# Side-chain requirements of a nanobody against a pterin pyrophosphokinase

A surface built from strands and loops poses a mixed chemical problem: a binder must cover nonpolar side chains while also accommodating exposed backbone groups and nearby charges. The site considered here belongs to 2-amino-4-hydroxy-6-hydroxymethyldihydropteridine pyrophosphokinase from the PVC group of bacteria, and the binder is a 118-residue nanobody. All structures and effects on binding come from computational prediction, not measurement.

Target sequence: MNGIEVGLSLGANLGDPLTNLRAARNAIAAIPDVNLLASAPLYETEPIGVPDEFLNLNFYNTVVIVGTSLNAHKLFAHLQKIEIALGRKRTIRPNMPRPIDIDMIYYNGQTIRSGGLVIPHPRWTKRRFVLQPLADVRGYLVLPGHDRRVRDILAAMPPGQEIKKILAEW

Starting nanobody: EVQLLESGGGEVQPGGSLRLSCAASGFTLSDFLLHWYRQAPGKQREWVSTIISDRQTRYAESVKGRFTISRDNAKNTLYLQMSSLRAEDTAVYYCARPGPYPGGPPVWGQGTLVTVKP

Structure prediction before any mutation:
């Protein structure tokens, strides 16, 4: 149960997003030396930075918290393999919708800036679709580089980036 | 100043029931997720249950279906309702609140002893 606590942001907007998110969560929990600690509610979110022909897609986001004994780069490699297995092998075009995105928000209290990994995630405080589900399961946390709780950072966000809770449990 | 105080432990027959309480002071209980842990004689402390929110609770496999974690925000108190108790449930039970920093130490209560007589 115990070990290193890691927050993961999951997003999906292609095919059947709920099925893709469930597949991703199951695959994450199946990684050796990784266990699921919490799953946040599922949110429908506004498309941000996508080409105009995709503005009508439903974008879905959530957060899961896991425990692990893996170092951050090993875990990151497993997460990349999951994205590939769920369809990231498709055509390389910028800003295209994907079946699944998995981002590491934090890895215990560590600050990491090496090997293609930046922890805490550099934009976590600017994204309501990360902040809200993170606050649902870990609102009390103060991540490295900050002096305010996740819930307080969320409360101070400027208007915009509308989100809607779709499923409390999924 | 932050304190957790367990109560409600005692002796009980196999198959019996007991409700543990954990009174919190120095913080608002609903601002945090909360845990129960237990430590049997000669064993390591083990996780029992967690309440993340009023609708999100988790249990160790050994207690699932028999124990229920809950809280009363007005009384700032965490509960563990235990039923169908077995000899292997004999332990000192602790409540815990996480610290504010990921990976940091939790705040522990002092514990309350539960004895299930064979």
């Amino acid at each position: 149960m115990n070990g290193i606590e890691v927050g993961l942001s999951l997003g999906a907007n292609l095919g059947d997003p709920l099925t893709n998110l469930r597949a991703a969560r199951n695959a994450i929990a199946a990684i050796p030396d990784v266990n699921l600690l919490a799953s946040a509610p599922l949110y429908e979110t506004e498309p941000i930075g996508v080409p105009d022909e995709f503005l009508n897609l439903n974008f879905y986001n959530t957060v899961v918290i896991v425990g692990t004994s893996l170092n951050a780069h090993k875990l990151f490699a497993h997460l990349q393999k999951i994205e590939i297995a769920l369809g990231r092998k498709r055509t390389i075009r910028p800003n295209m919708p994907r079946p699944i995105d998995i981002d590491m928000i934090y890895y215990n209290g560590q600050t990491i800036r090496s090997g293609g990994l930046v922890i805490p995630h550099p934009r976590w405080t600017k994204r309501r679709f990360v902040l809200q589900p993170l606050a649902d399961v870990r609102g009390y946390l103060v991540l490295p580089g900050h002096d305010r709780r996740v819930r307080d950072i969320l409360a101070a966000m400027p208007p915009g980036q509308e989100i809607k809770k779709i499923l409390a449990e999924w | 100043e932050v304190q957790l105080l367990e109560s409600g432990g005692g002796e009980v027959q196999p198959g019996g029931s007991l409700r543990l309480s954990c009174a919190a002071s120095g913080f608002t209980l609903s601002d945090f997720l909360l845990h129960w842990y237990r430590q049997a004689p000669g064993k390591q402390r083990e996780w029992v249950s967690t309440i993340i929110s009023d609708r999100q609770t988790r249990y160790a496999e050994s207690v699932k279906g028999r124990f229920t974690i809950s809280r009363d925000n007005a009384k700032n108190t965490l509960y563990l309702q235990m039923s169908s108790l077995r000899a292997e449930d004999t332990a000192v039970y602790y409540c815990a609140r996480p610290g504010p920093y990921p990976g940091g130490p939790p705040v522990w209560g002092q514990g309350t002893l539960v004895t299930v007589k064979p």

Numbering is sequential along each chain and follows no antibody scheme. Every mutation is in the nanobody, and each mutant is made from and compared with the best design so far.

## D31->F

With D31->F in CDR1, computed binding goes down sharply. The aspartate forms a salt bridge with target R149, rests against target R151 and makes a backbone hydrogen bond to it. The mutant has no reliable pose, suggesting that a bulky, uncharged ring suits this basic patch poorly.

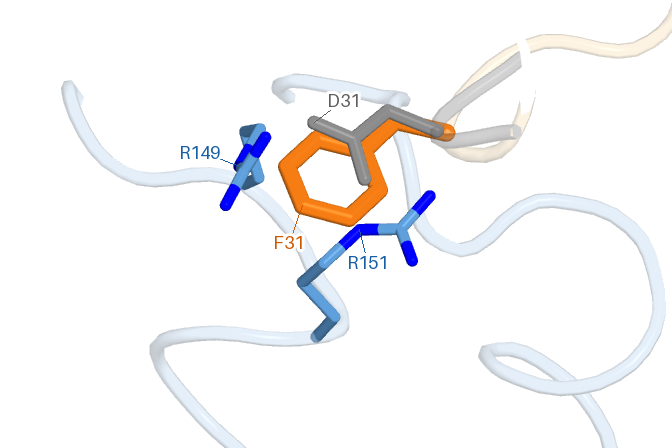
D31->F overlaid on the earlier pose, with the old side chain gray, the new one orange and target R149 and R151 blue. Only one of the repeated predictions is pictured each time, with dashes for its possible hydrogen bonds; the discussion ignores those that don't recur across predictions.

## F32->S and Y101->A

Together, F32->S and Y101->A are predicted to be strongly deleterious. F32 in CDR1 lies against target Y140, and Y101 in CDR3 against target V142. Removing both rings probably sacrifices nonpolar contact, although the mutant cannot be placed with confidence.

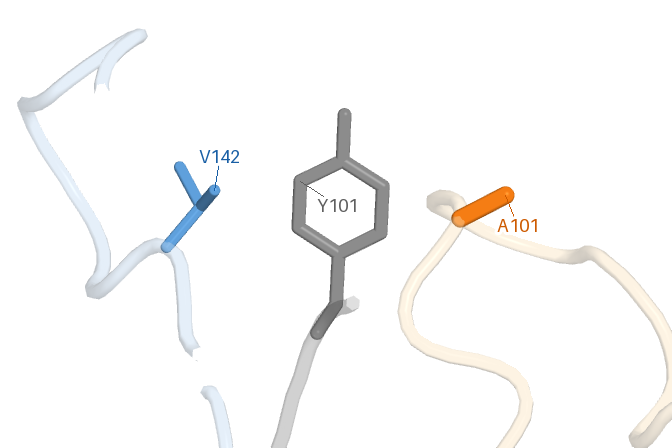
Y101->A overlaid on the earlier pose, beside target V142.

## P100->Q and Y101->F

Predicted binding is reduced by the CDR3 pair P100->Q and Y101->F. P100 shares a main-chain hydrogen bond with target V142, the residue that Y101 covers. Glutamine may loosen the loop, and phenylalanine lacks the hydroxyl, but the uncertain pose cannot show which matters.

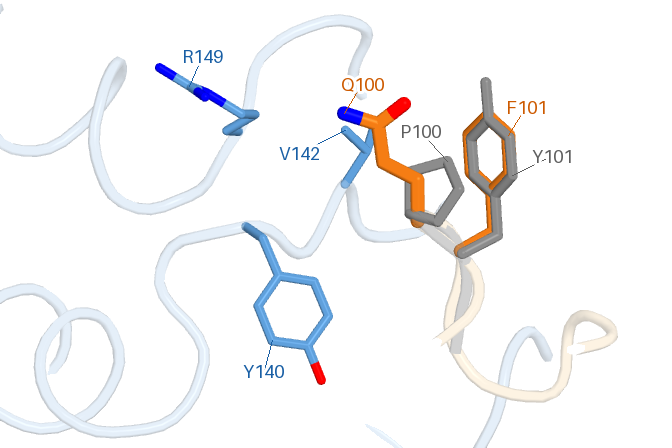
P100->Q and Y101->F with target Y140, V142 and R149.

## P98->W and P102->T

Combining P98->W and P102->T in CDR3 is predicted to impair binding severely. P98 touches target Y140, while P102 nestles among target Y106, N108, L141 and L143 and forms a main-chain hydrogen bond with target G109. No dependable pose emerges, perhaps because replacing both prolines alters the loop's shape.

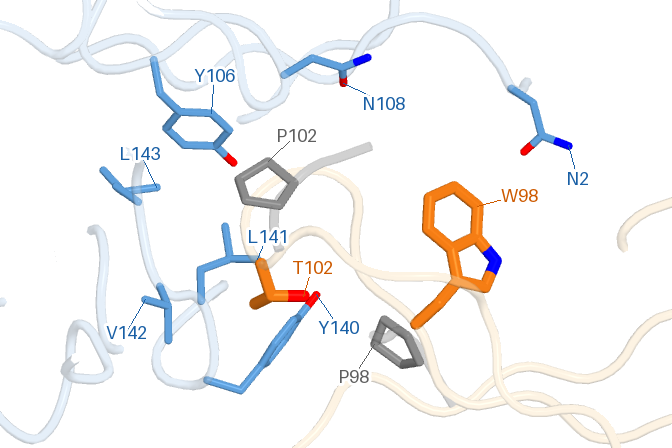
P98->W and P102->T overlaid on the earlier pose, near target Y106, N108, Y140 and L141.

## D31->Y and L33->F

Computed binding drops steeply with D31->Y and L33->F in CDR1. Tyrosine removes the charge that pairs with target R149, and phenylalanine adds bulk where L33 meets target R138 and Y140. Either could be responsible, and the new contacts remain unresolved.

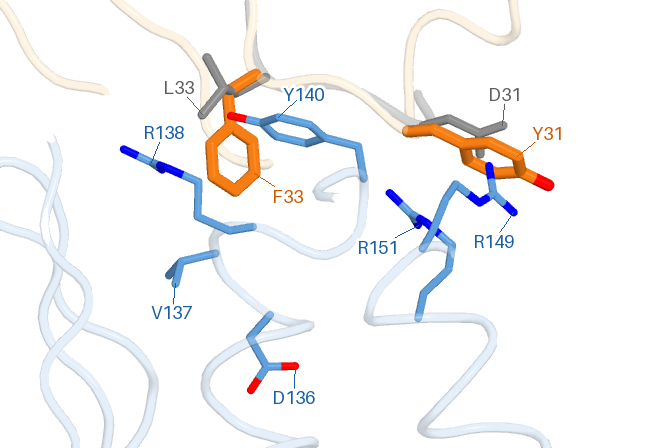
D31->Y and L33->F overlaid on the earlier pose, near target R138, Y140, R149 and R151.

## R55->N and P102->N

The mutant carrying R55->N and P102->N has greatly reduced predicted binding. R55 in CDR2 only grazes target E169, whereas P102 is closely surrounded. A polar amide in that largely nonpolar setting is the likelier cause, though the mutations are not separated and the pose is uncertain.

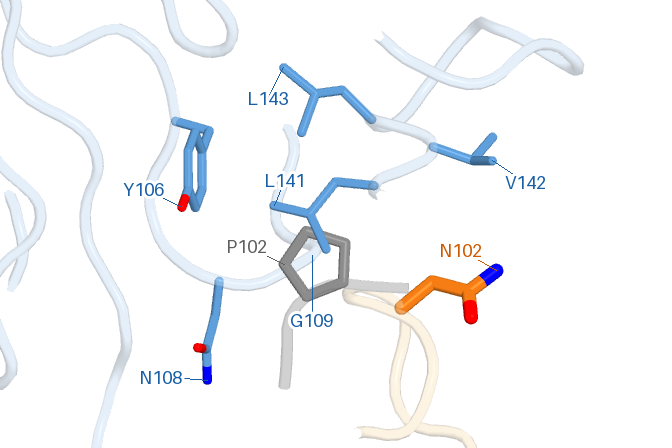
P102->N overlaid on the earlier pose, among target Y106, N108, L141 and L143.

## P100->S and P102->N

P100->S with P102->N is predicted to be highly deleterious. Both prolines make main-chain hydrogen bonds, to target V142 and G109 respectively. More flexible residues may hold that backbone less firmly, consistent with the lack of a well-defined complex.

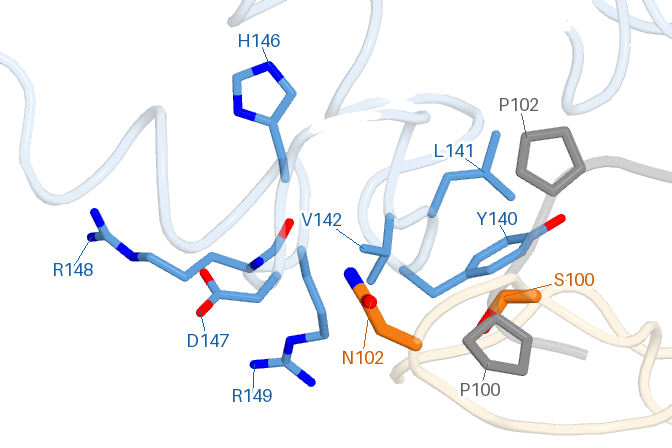
P100->S and P102->N overlaid on the earlier pose, near target Y140, L141, V142 and R149.

## R55->K and R58->Q

Computed binding goes up with R55->K and R58->Q in CDR2. Lysine, like arginine, only brushes target E169. R58 hydrogen-bonds to the backbone of target L36 and L37 and leans on L37, whereas Q58 keeps just the bond to L37, so the contacts do not explain the gain. Both mutations are carried forward.

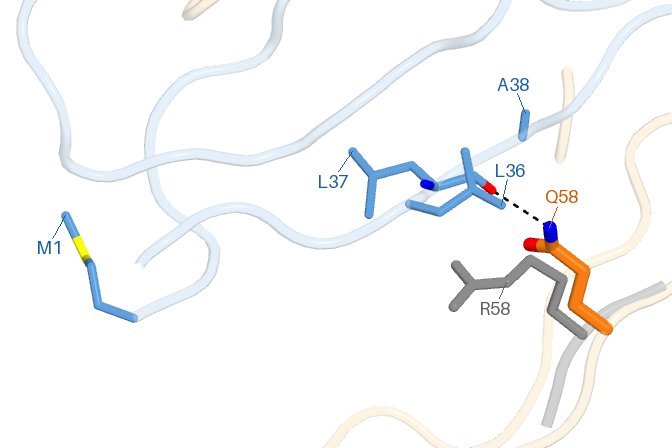
R58->Q with target M1, L36, L37 and A38.

## Q58->R

The reversion Q58->R is predicted to impair binding greatly. Glutamine bonds to the backbone of target L37, and with arginine the nanobody has no settled placement. Since K55 stays, this comparison isolates position 58, where a shorter, neutral side chain appears to suit the target strand better.

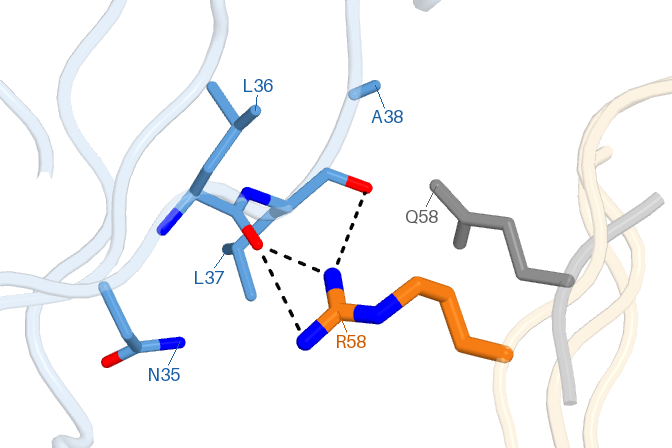
Q58->R with target N35, L36, L37 and A38.

## L33->P and K55->R

Predicted binding is improved by L33->P with K55->R. P33 keeps contact with target Y140 but not R138, and R55 remains marginal to target E169. Elsewhere, D31 loses its salt bridge to target R149, and I52 its contact with target V137. Proline might stiffen CDR1 favorably, but the contacts show no gain and neither mutation is isolated. This becomes the best design so far.

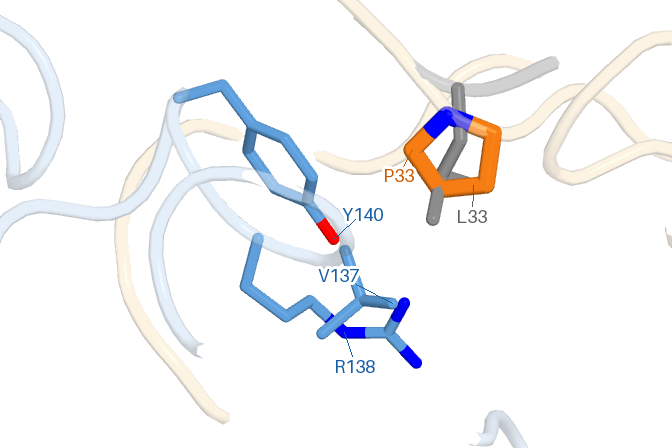
L33->P with target V137, R138 and Y140.

## G103->M

G103->M in CDR3 sends computed binding far down. Glycine lies at the fringe of target N108, whereas methionine meets target A85 and L86 in a different pose. The original arrangement may need glycine's small size or backbone freedom.

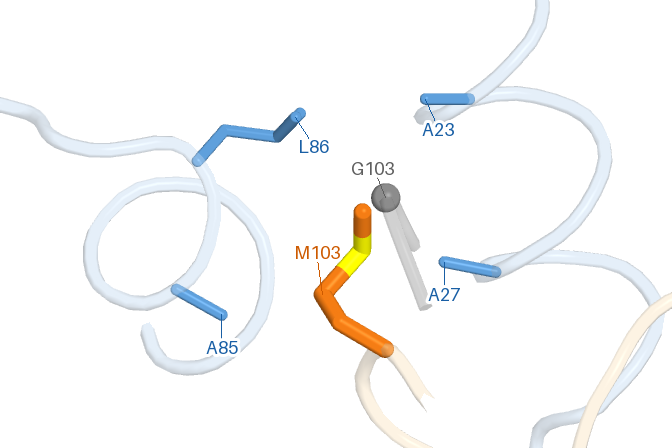
G103->M with the earlier nanobody overlaid on the new pose, near target A23, A27, A85 and L86.

## I52->V

The CDR2 mutation I52->V is predicted to be beneficial. Both side chains rest on target A38, but Q58 gains a hydrogen bond to the backbone of target L36, while D31 loses its backbone bond to target R151. Trimming one carbon may let CDR2 sit closer to the strand. V52 is retained.

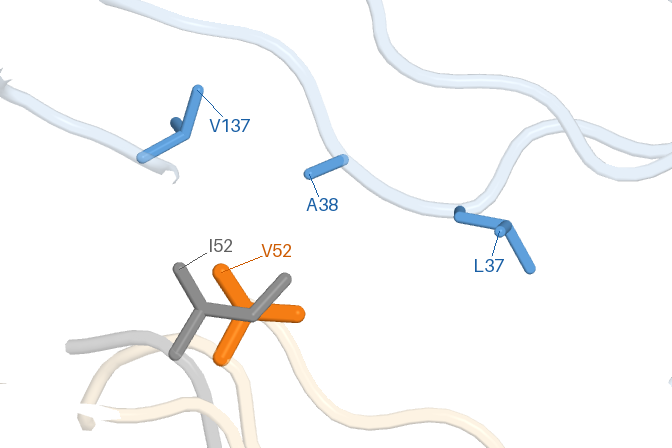
I52->V with target L37, A38 and V137.

## P102->Y

Predicted binding is sharply reduced by P102->Y. Proline fits among target Y106, N108, L141 and L143, while tyrosine yields no trustworthy pose. Its ring is probably too large, and proline's backbone restraint is also lost.

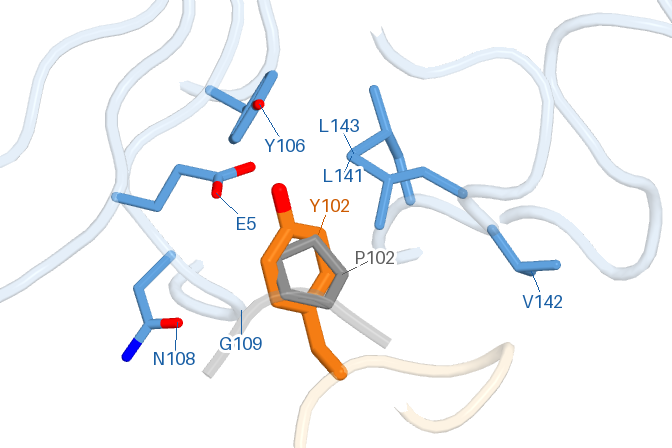
P102->Y among target Y106, N108, G109, L141 and L143.

## P102->W

P102->W is predicted to be strongly deleterious. Proline's close packing and its bond to target G109 give way to an ill-defined complex. As with tyrosine, hydrophobic bulk seems no substitute for a compact, rigid residue.

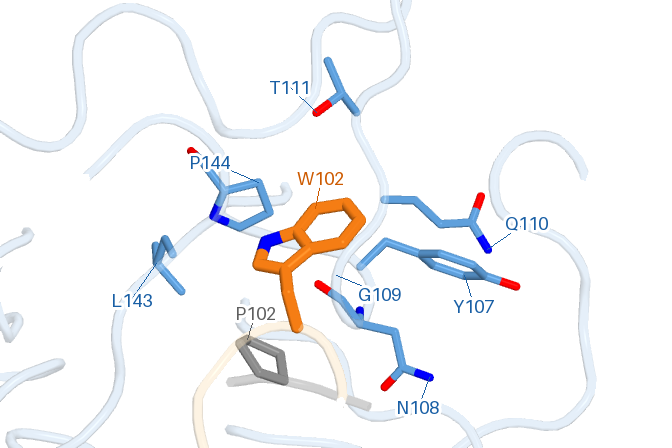
P102->W overlaid on the earlier pose, near target N108, G109, L143 and P144.

## R55->E and P100->V

With R55->E and P100->V, computed binding goes down. In the best design so far, R55 lies against target E169; glutamate makes no lasting contact, plausibly through charge repulsion. V100 preserves the main-chain bond to target V142. D31 regains its salt bridge to target R149 and its bond to R151, but V52, Q56 and Q58 lose interactions with target A38, S39 and L36, respectively. This points to a loosened CDR2, without establishing which mutation causes it.

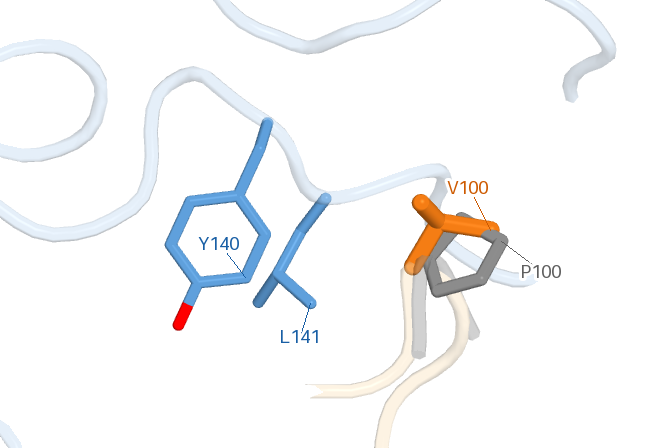
P100->V with target Y140 and L141.

## V52->I and P102->A

The pair V52->I and P102->A is predicted to impair binding severely. Alanine still touches target L141 and L143 but leaves Y106 and N108, and its main-chain bond moves from target G109 to V142. I52 stays on target A38, while R55 loses its packing against target E169 and Q58 its bond to target L36. Both mutations may contribute, since isoleucine alone already ranks below valine.

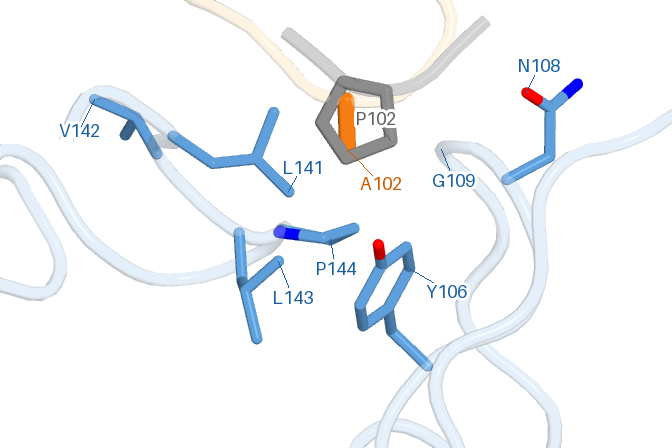
P102->A among target Y106, N108, G109, L141, V142 and L143.

## The design with L33->P, I52->V and R58->Q

The best design overall carries L33->P, I52->V and R58->Q, with position 55 back at arginine. Its predicted binding is greatly improved over the start, and its modelled interface is moderately confident.

Final sequence: EVQLLESGGGEVQPGGSLRLSCAASGFTLSDFPLHWYRQAPGKQREWVSTIVSDRQTQYAESVKGRFTISRDNAKNTLYLQMSSLRAEDTAVYYCARPGPYPGGPPVWGQGTLVTVKP

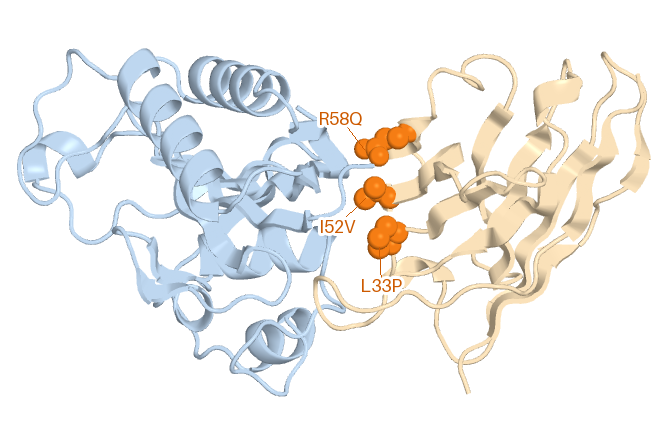
The whole final complex, with the target pale blue, the nanobody pale orange and the side chains that differ from the start as orange spheres.

## What the predictions favor

In CDR3, the predictions favor a compact proline at 102, seated among target Y106, N108, L141 and L143, with main-chain bonds from P102 and P100 to target G109 and V142. Every mutant replacing P102 fares far worse, although only the aromatic replacements are tested alone. Nanobody F32, P33 and P98 provide nonpolar contact with target Y140, and Y101 covers target V142, but their individual contributions are unresolved.

Along the target strand from L36 to S39, the preferred CDR2 has a small hydrophobic valine at 52 and a neutral glutamine at 58, which joins Q56 in hydrogen bonding to the backbone. Charges are complementary, with D31 ultimately paired with target R151 and R55 beside target E169. The predictions argue against aromatic residues at 31 or 102, arginine at 58 and methionine at 103, and more tentatively against an acid at 55.